# A nanobody against a Rhizobium/Agrobacterium DUF982 protein

The surface covered by the starting nanobody joined an exposed strand, a helix rich in acidic side chains, and the face of a nearby helix. It belonged to a DUF982 domain-containing protein from the Rhizobium/Agrobacterium group.

Target sequence: MPLNDVPWTLPVRIRLQCGLERTFTGAYDALDFLENEWPLRHGKRHERAVKTCRGVLNGIIPSTVAREAFVAACLEAGMPSVLAPWKGKPKTHPARPARLVAH

Starting nanobody: QVQLQESGGGLVQAGGSLRLSCAVSGSTFSRLRIDWYRQAPGKQRELVASLQSRGIADYADSVKGRFTITRDNAKNTVYLQMNSLKPEDTAVYYCHAVERIDPLYGRRLDYWGQGTQVTVSS

The predicted pose of the binder on its target:
Amino acid sequence: MPLNDVPWTLPVRIRLQCGLERTFTGAYDALDFLENEWPLRHGKRHERAVKTCRGVLNGIIPSTVAREAFVAACLEAGMPSVLAPWKGKPKTHPARPARLVAH
Amino acid sequence: QVQLQESGGGLVQAGGSLRLSCAVSGSTFSRLRIDWYRQAPGKQRELVASLQSRGIADYADSVKGRFTITRDNAKNTVYLQMNSLKPEDTAVYYCHAVERIDPLYGRRLDYWGQGTQVTVSS
Repeated sequence: MPLNDVPWTLPVRIRLQCGLERTFTGAYDALDFLENEWPLRHGKRHERAVKTCRGVLNGIIPSTVAREAFVAACLEAGMPSVLAPWKGKPKTHPARPARLVAH
Repeated sequence: QVQLQESGGGLVQAGGSLRLSCAVSGSTFSRLRIDWYRQAPGKQRELVASLQSRGIADYADSVKGRFTITRDNAKNTVYLQMNSLKPEDTAVYYCHAVERIDPLYGRRLDYWGQGTQVTVSS
């Protein structure tokens, strides 16, 4: 059974509601979280993230589309993405340090 | 069928260390995500550490820098090394495994160990 789980060039780190920062490397990880570990509410962005992640695994949707849909769904549910600290100074962003960064 | 057996719990003074073990049998160990949860009396069970099948480890803020989760594929065992223990780390610690059996439809199996008590005295 072929699995089209192409890793995201830049993994996404999400601050979960329990406070743990979890790293997601592609549509497989994201879909598992969306379907089995999601908080109580399913918004419209949750639905889109599920469909796009599933589409990536089926090979019909670009991996970057699912990544953006997943980040948006997480934000809708109060789980912002966390800036990767290896550089620490994004040049184009005003002073919103380390709380939320979109990739 | 996956079975999980925790060990390594006990009584330790604050500042001390313990290593918990989770021995896994009955499935392809290398494909599992293994998590450690803990539950203190009167509190909800909380996720402490997660180790993905690809080797990525994530930690709760309360244990980051003190706890390390690792796996030994030769022994089919996951370890939780707990250093600089504090009284608030006192809890029953549970090993949890996730096996994805149908990724496209979100079907997975969850397995839980029996738990091992960790008590940190001040």

The binder's CDR2 and neighboring framework lay along target L20 to T23. CDR1 reached target D32 and E37, while CDR3 spread from target Y28 through E37 and across to L57 and N58. Numbering is sequential along each chain and follows no antibody scheme.

All structures and binding effects here were computed, not measured, and may be mistaken. Each step was compared with the working design, the best one up to that point.

## Step 1: S50T, R54M and D58R

Binder S50 had no stable contact, binder R54 paired with target D5 and hydrogen-bonded to T25, and binder D58 lay against target E21 to T23, hydrogen-bonding to T23. Replacing them was predicted to weaken binding greatly and was rejected. No reliable pose emerged. Arginine at 58 may have disrupted the strand contacts, but its effect could not be separated from the others.

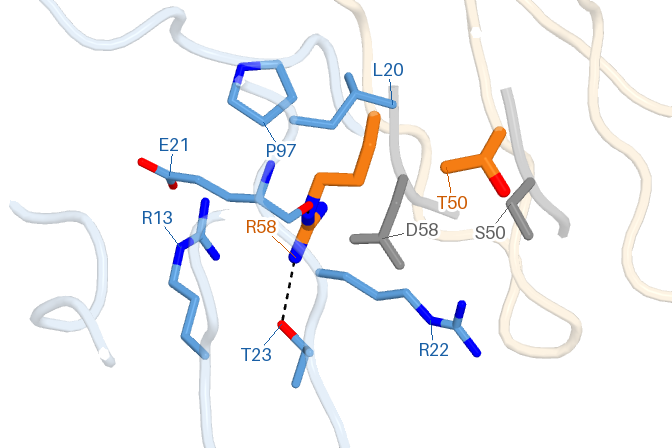
D58R and S50T near target R13 and L20 to T23, with old side chains gray, new ones orange and target residues blue. Here and below, any dashes link polar atoms that lie close in one sampled model; a bond that most other predictions lack is treated as absent in the text.

## Step 2: R100I

Binder R100, in CDR3, rested on target Y28 and D32 and formed a salt bridge with D32. Isoleucine was expected to enhance affinity greatly, and this became the working design. I100 kept the packing without the bridge, and binder L104 gained contact with target L3 and R54. A compact hydrophobic side chain probably suited the tyrosine ring better than a long, flexible cation.

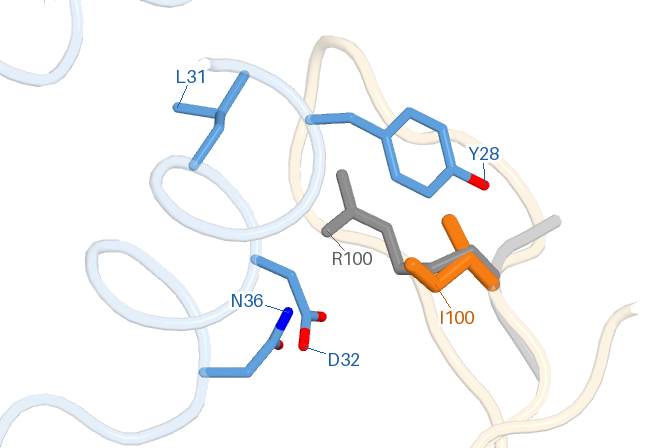
R100I with target Y28, L31, D32 and N36.

## Step 3: R33L and Y105V

Binder R33 formed salt bridges with target D32 and E37 while sitting near the like-charged R22, and binder Y105 leaned on target R54. The pair of mutations was computed to be highly unfavorable and was discarded. The complex could not be placed reliably. Leucine cannot pair with carboxylates, a plausible cause, though valine also offered less surface than tyrosine.

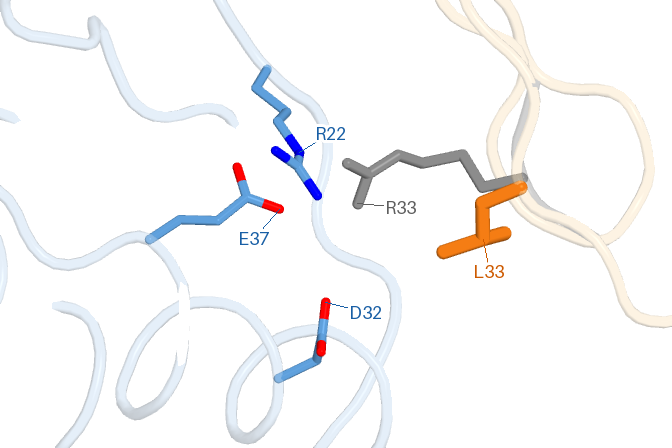
R33L laid onto the earlier pose, with target R22, D32 and E37.

## Step 4: R54Y and Y59K

In CDR2, binder R54 contacted target D5 and T25, while binder Y59 only grazed target L20. These mutations were expected to reduce affinity and were not kept. Y54 lay on target T25 and hydrogen-bonded to D29 and the T23 backbone; K59 remained peripheral. Binder Q52 lost its bond to that backbone and binder K64 its bridge to target E21, so the gains may not have covered the losses.

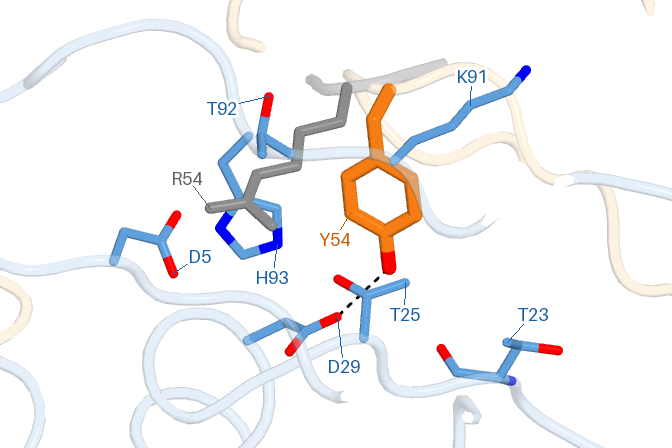
R54Y with target D5, T23, T25 and D29.

## Step 5: R33Q, I56R and P103V

Binder R33 paired with target D32 and E37, binder I56 covered target T23, and binder P103 sat against target L3 and Y28. Changing all three was expected to hurt binding badly, and the working design stood. No dependable pose was found. A charge, a nonpolar contact and a loop-stiffening proline had gone together, leaving the cause unresolved.

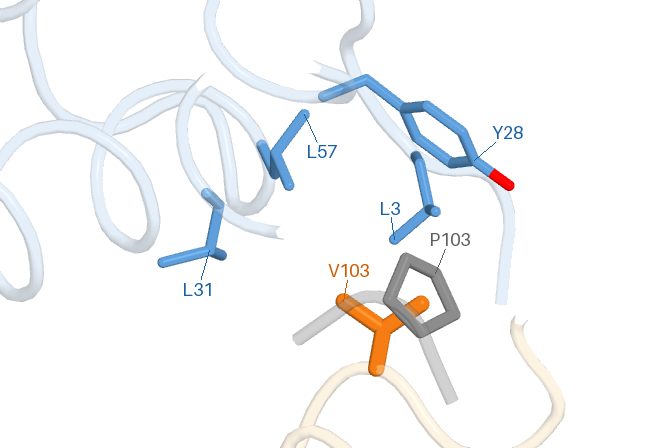
P103V laid onto the earlier pose, with target L3, Y28, L31 and L57.

## Step 6: R33Q and D58I

Binder R33 bridged to the two target acids, and binder D58 now paired with target R13 as well as hydrogen-bonding to T23. A large weakening of binding was predicted, so both mutations were dropped. The model settled on no trustworthy arrangement. Each had removed a charge facing an opposite one, and either could have been responsible.

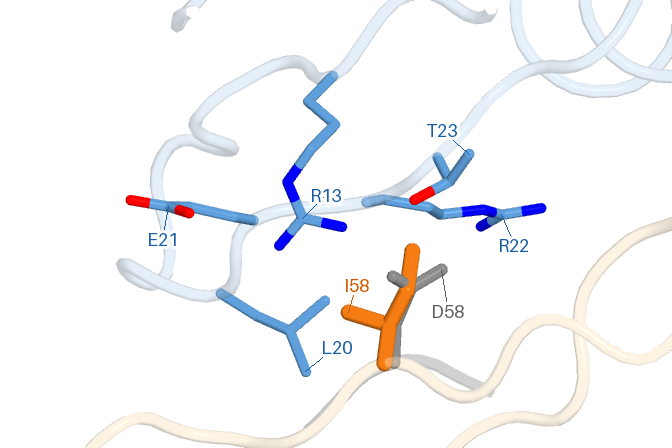
D58I laid onto the earlier pose, with target R13 and L20 to T23.

## Step 7: S30D and R31I

Neither binder S30 nor R31, both in CDR1, had a lasting target contact. The pair was predicted to strengthen binding and joined the working design. I31 packed against P94 and R96 in the target's tail, and D30 brushed P94, although the bridge from binder R54 to target D5 disappeared. New nonpolar contact and less positive charge beside a basic tail could both have contributed.

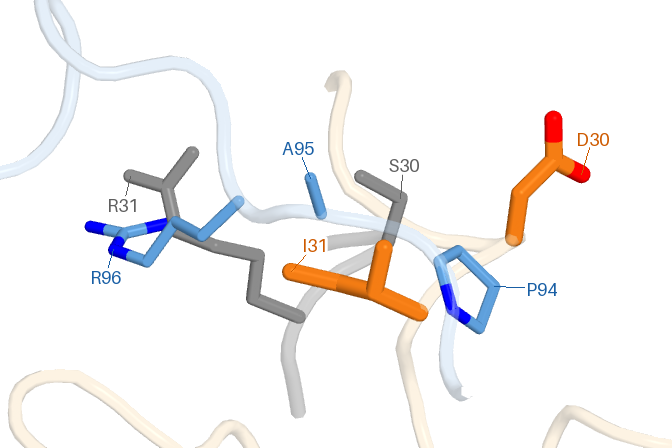
R31I and S30D with target P94, A95 and R96.

## Step 8: D58K, Y59M and G106S

Binder D58 engaged target R13 and E21 to T23, binder Y59 skimmed target L20 and E21, and the backbone of binder G106 hydrogen-bonded to target E35 and N36. The combination was computed to be strongly unfavorable and was set aside. It yielded no credible pose. Lysine at 58 would have faced target R13 with a like charge, one possible explanation.

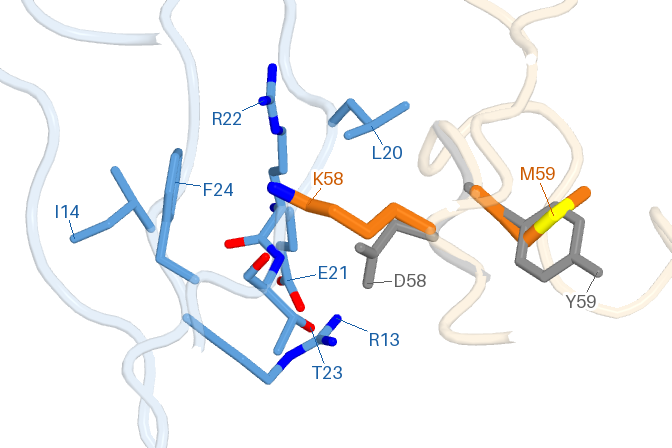
D58K and Y59M laid onto the earlier pose, with target R13 and L20 to F24.

## Step 9: D30G and R33Q

Binder D30 scarcely reached target P94, while binder R33 held a salt bridge to target E37. Affinity was expected to be greatly reduced, and neither mutation was retained. Again the pose was uncertain. With D30 so marginal, the lost arginine was the likelier cause, though glycine might also have loosened CDR1.

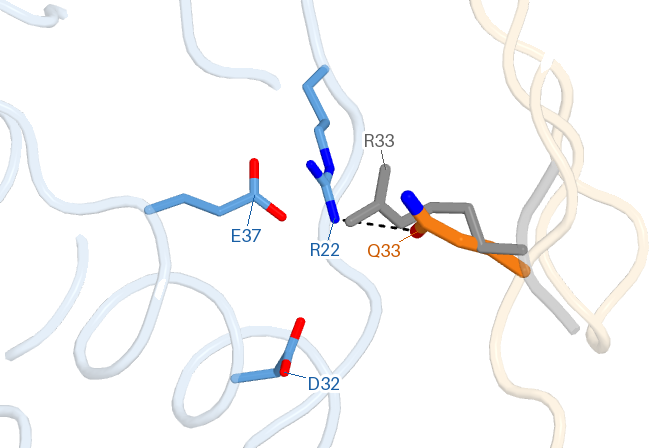
R33Q with target R22, D32 and E37.

## Step 10: Y59I, G106K and R107K

Binder Y59 lightly touched the target strand, binder G106 made backbone bonds to target E35 and N36, and binder R107 had no regular partner. The set was expected to hurt considerably and was rejected. K106 formed a salt bridge with target E35 but lost those backbone bonds; I59 and K107 touched little or nothing. Binder D58 also lost packing on target T23, and K64 its bridge to target E21. An exposed ion pair was probably poor compensation.

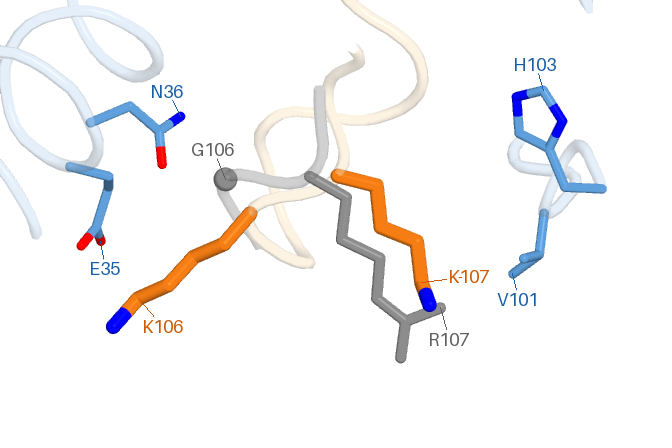
G106K and R107K with target E35, N36, V101 and H103.

## Step 11: D30E

Binder D30 sat at the rim, just reaching target P94. Glutamate was predicted to leave binding about the same, so aspartate stayed. E30 made the same faint contact, suggesting that the length of the acid mattered little here.

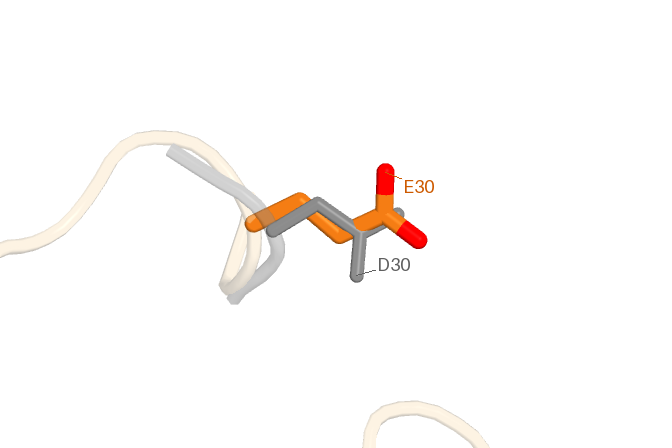
D30E, with no target residue close enough to be drawn.

## Step 12: S53A, I100K and Y105T

Binder S53 brushed target H93 and P94, binder I100 packed on target Y28 and D32, and binder Y105 rested on target R54. These mutations were predicted to weaken binding sharply and were discarded. The pose shifted, A53 lost contact and T105 only grazed the target. K100 still lay on target Y28 and D32 without forming a salt bridge. This fit the preference for a hydrophobic residue seen in step 2, although the other mutations could share the blame.

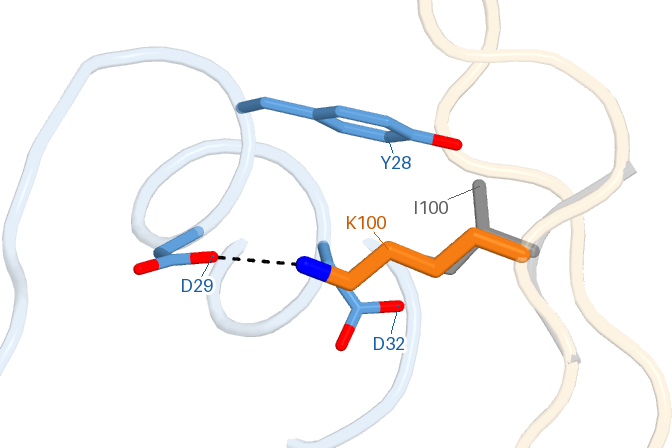
I100K with target Y28, D29 and D32.

## Step 13: Y59L and L104W

Binder Y59 was at the strand's edge, while binder L104 nestled against target L3 and L57 and made a backbone bond to target R54. The pair was computed to be very unfavorable and was not adopted. L59 stayed marginal. W104 kept the backbone bond but traded L3 and L57 for packing on target R54, N58 and H103. The indole may have been too bulky for the leucine patch.

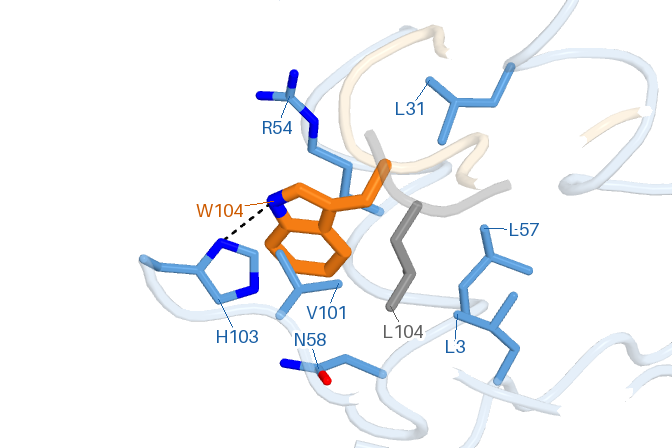
L104W with target L3, R54, L57, N58 and H103.

## Step 14: R54S and I101Q

Binder R54 by now contacted target T25, K91 and H93 and paired with D29; binder I101 grazed target R96. A large reduction in affinity was expected, and the working design was unchanged. S54 kept only target K91, Q101 brushed the tail, and binder D58 lost its packing and side-chain bond with target T23. These losses, with little in return, may explain the result.

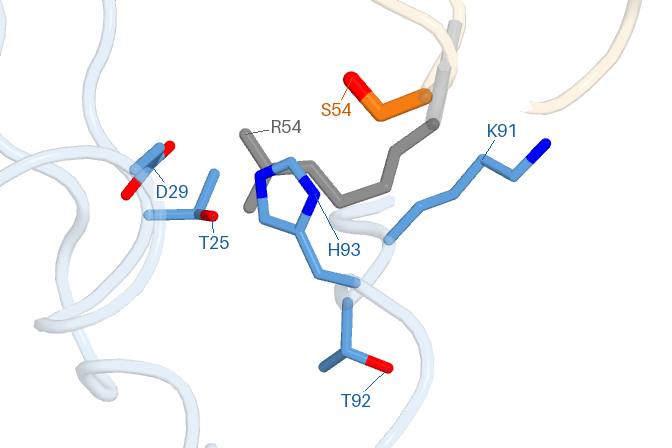
R54S with target T25, D29, K91 and H93.

## Step 15: R54S, Y59S and G106A

Binder R54 held the same contacts around target D29, binder Y59 skimmed target L20 and E21, and binder G106 bonded to target E35 and N36. Together the mutations were expected to help, and all entered the working design. The pose shifted. S54 had no persistent contact, S59 brushed target G19 and L20, and A106 packed on target E35 while keeping its backbone bond there.

Binder R33, S50 and Q52 gained packing on target R22, L20 and T23 respectively, as binder D58 gave up several strand contacts. Smaller CDR2 side chains may have let the nanobody reseat. Given step 14, serine at 54 could not be called a benefit by itself.

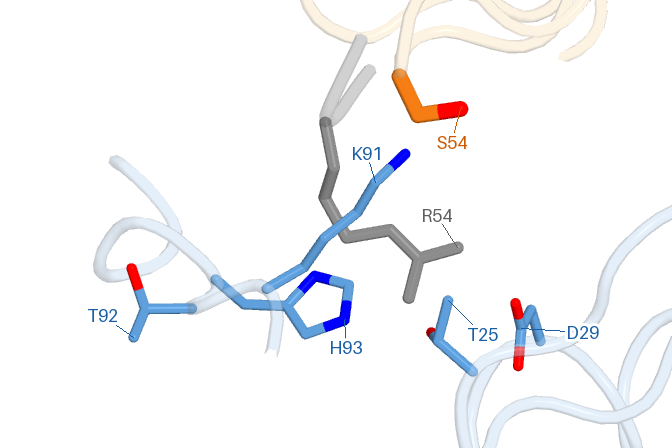
R54S with target T25, D29, K91, T92 and H93.

## Step 16: S59Y

Binder S59 made only glancing contact with target G19 and L20. Restoring tyrosine was predicted to weaken binding greatly, so serine remained. Y59 itself touched little, but binder D58 regained its former strand contacts and the new packing by R33, S50 and Q52 vanished. This single reversal showed that serine mattered in this background, probably by permitting the new seating.

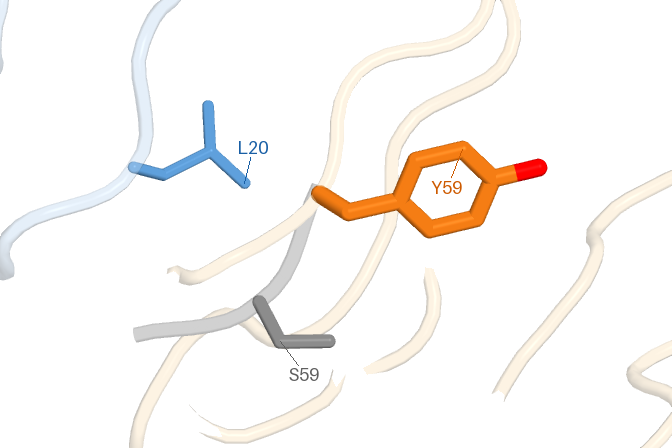
S59Y with target L20.

## Step 17: R33T and R107S

Binder R33 packed on target R22 and paired with E37, while binder R107 only brushed target V101 and H103. The mutations were computed to be highly unfavorable and were rejected. No reliable pose remained, with the loss of R33 the more plausible cause.

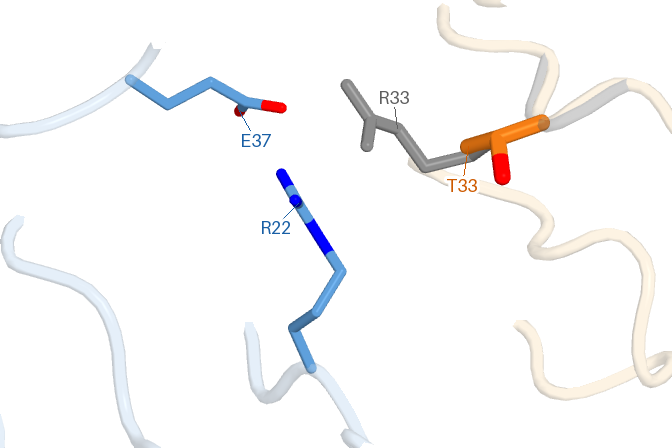
R33T laid onto the earlier pose, with target R22 and E37.

## The resulting design

The best design came from step 15 and carried S30D, R31I, R54S, Y59S, R100I and G106A. It was predicted to bind far more strongly than the start, with a confidently modelled interface.

Final nanobody: QVQLQESGGGLVQAGGSLRLSCAVSGSTFDILRIDWYRQAPGKQRELVASLQSSGIADSADSVKGRFTITRDNAKNTVYLQMNSLKPEDTAVYYCHAVEIIDPLYARRLDYWGQGTQVTVSS

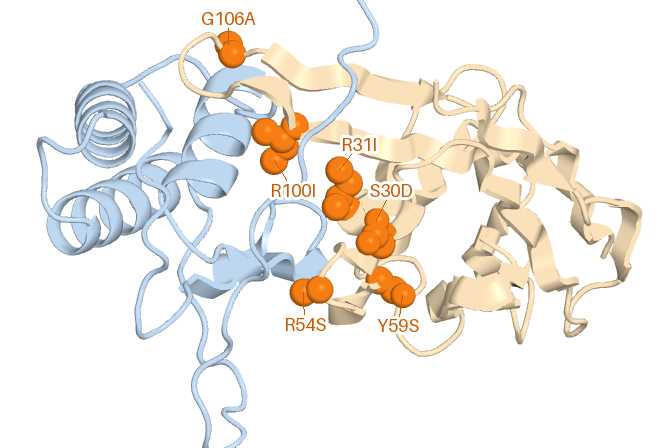
The final complex, with the target pale blue, the binder pale orange and side chains that differ from the start as orange spheres.

## What this target wants

The predictions favored nonpolar CDR3 side chains of moderate size: I100 and P103 on target Y28, and L104 against target L3 and L57. Isoleucine at 100 had the clearest support, outperforming an arginine that made a salt bridge. Variants with lysine at 100 or 106, or tryptophan at 104, fared poorly, while A106 kept a backbone bond to target E35.

Positive charge appeared useful toward the target's acids, where binder R33 paired with E37 and the never-mutated R108 with D32 and E37. Every variant replacing binder R33 or D58 lost a reliable pose, so the predictions favored keeping both, although neither was changed alone.

Along the strand, binder L47, S50 and D58 covered target L20, Q52 and I56 covered target T23, and D61 paired with target R15. In this seating, the predictions favored a small serine at binder position 59 and argued against tyrosine, even though neither made much direct contact.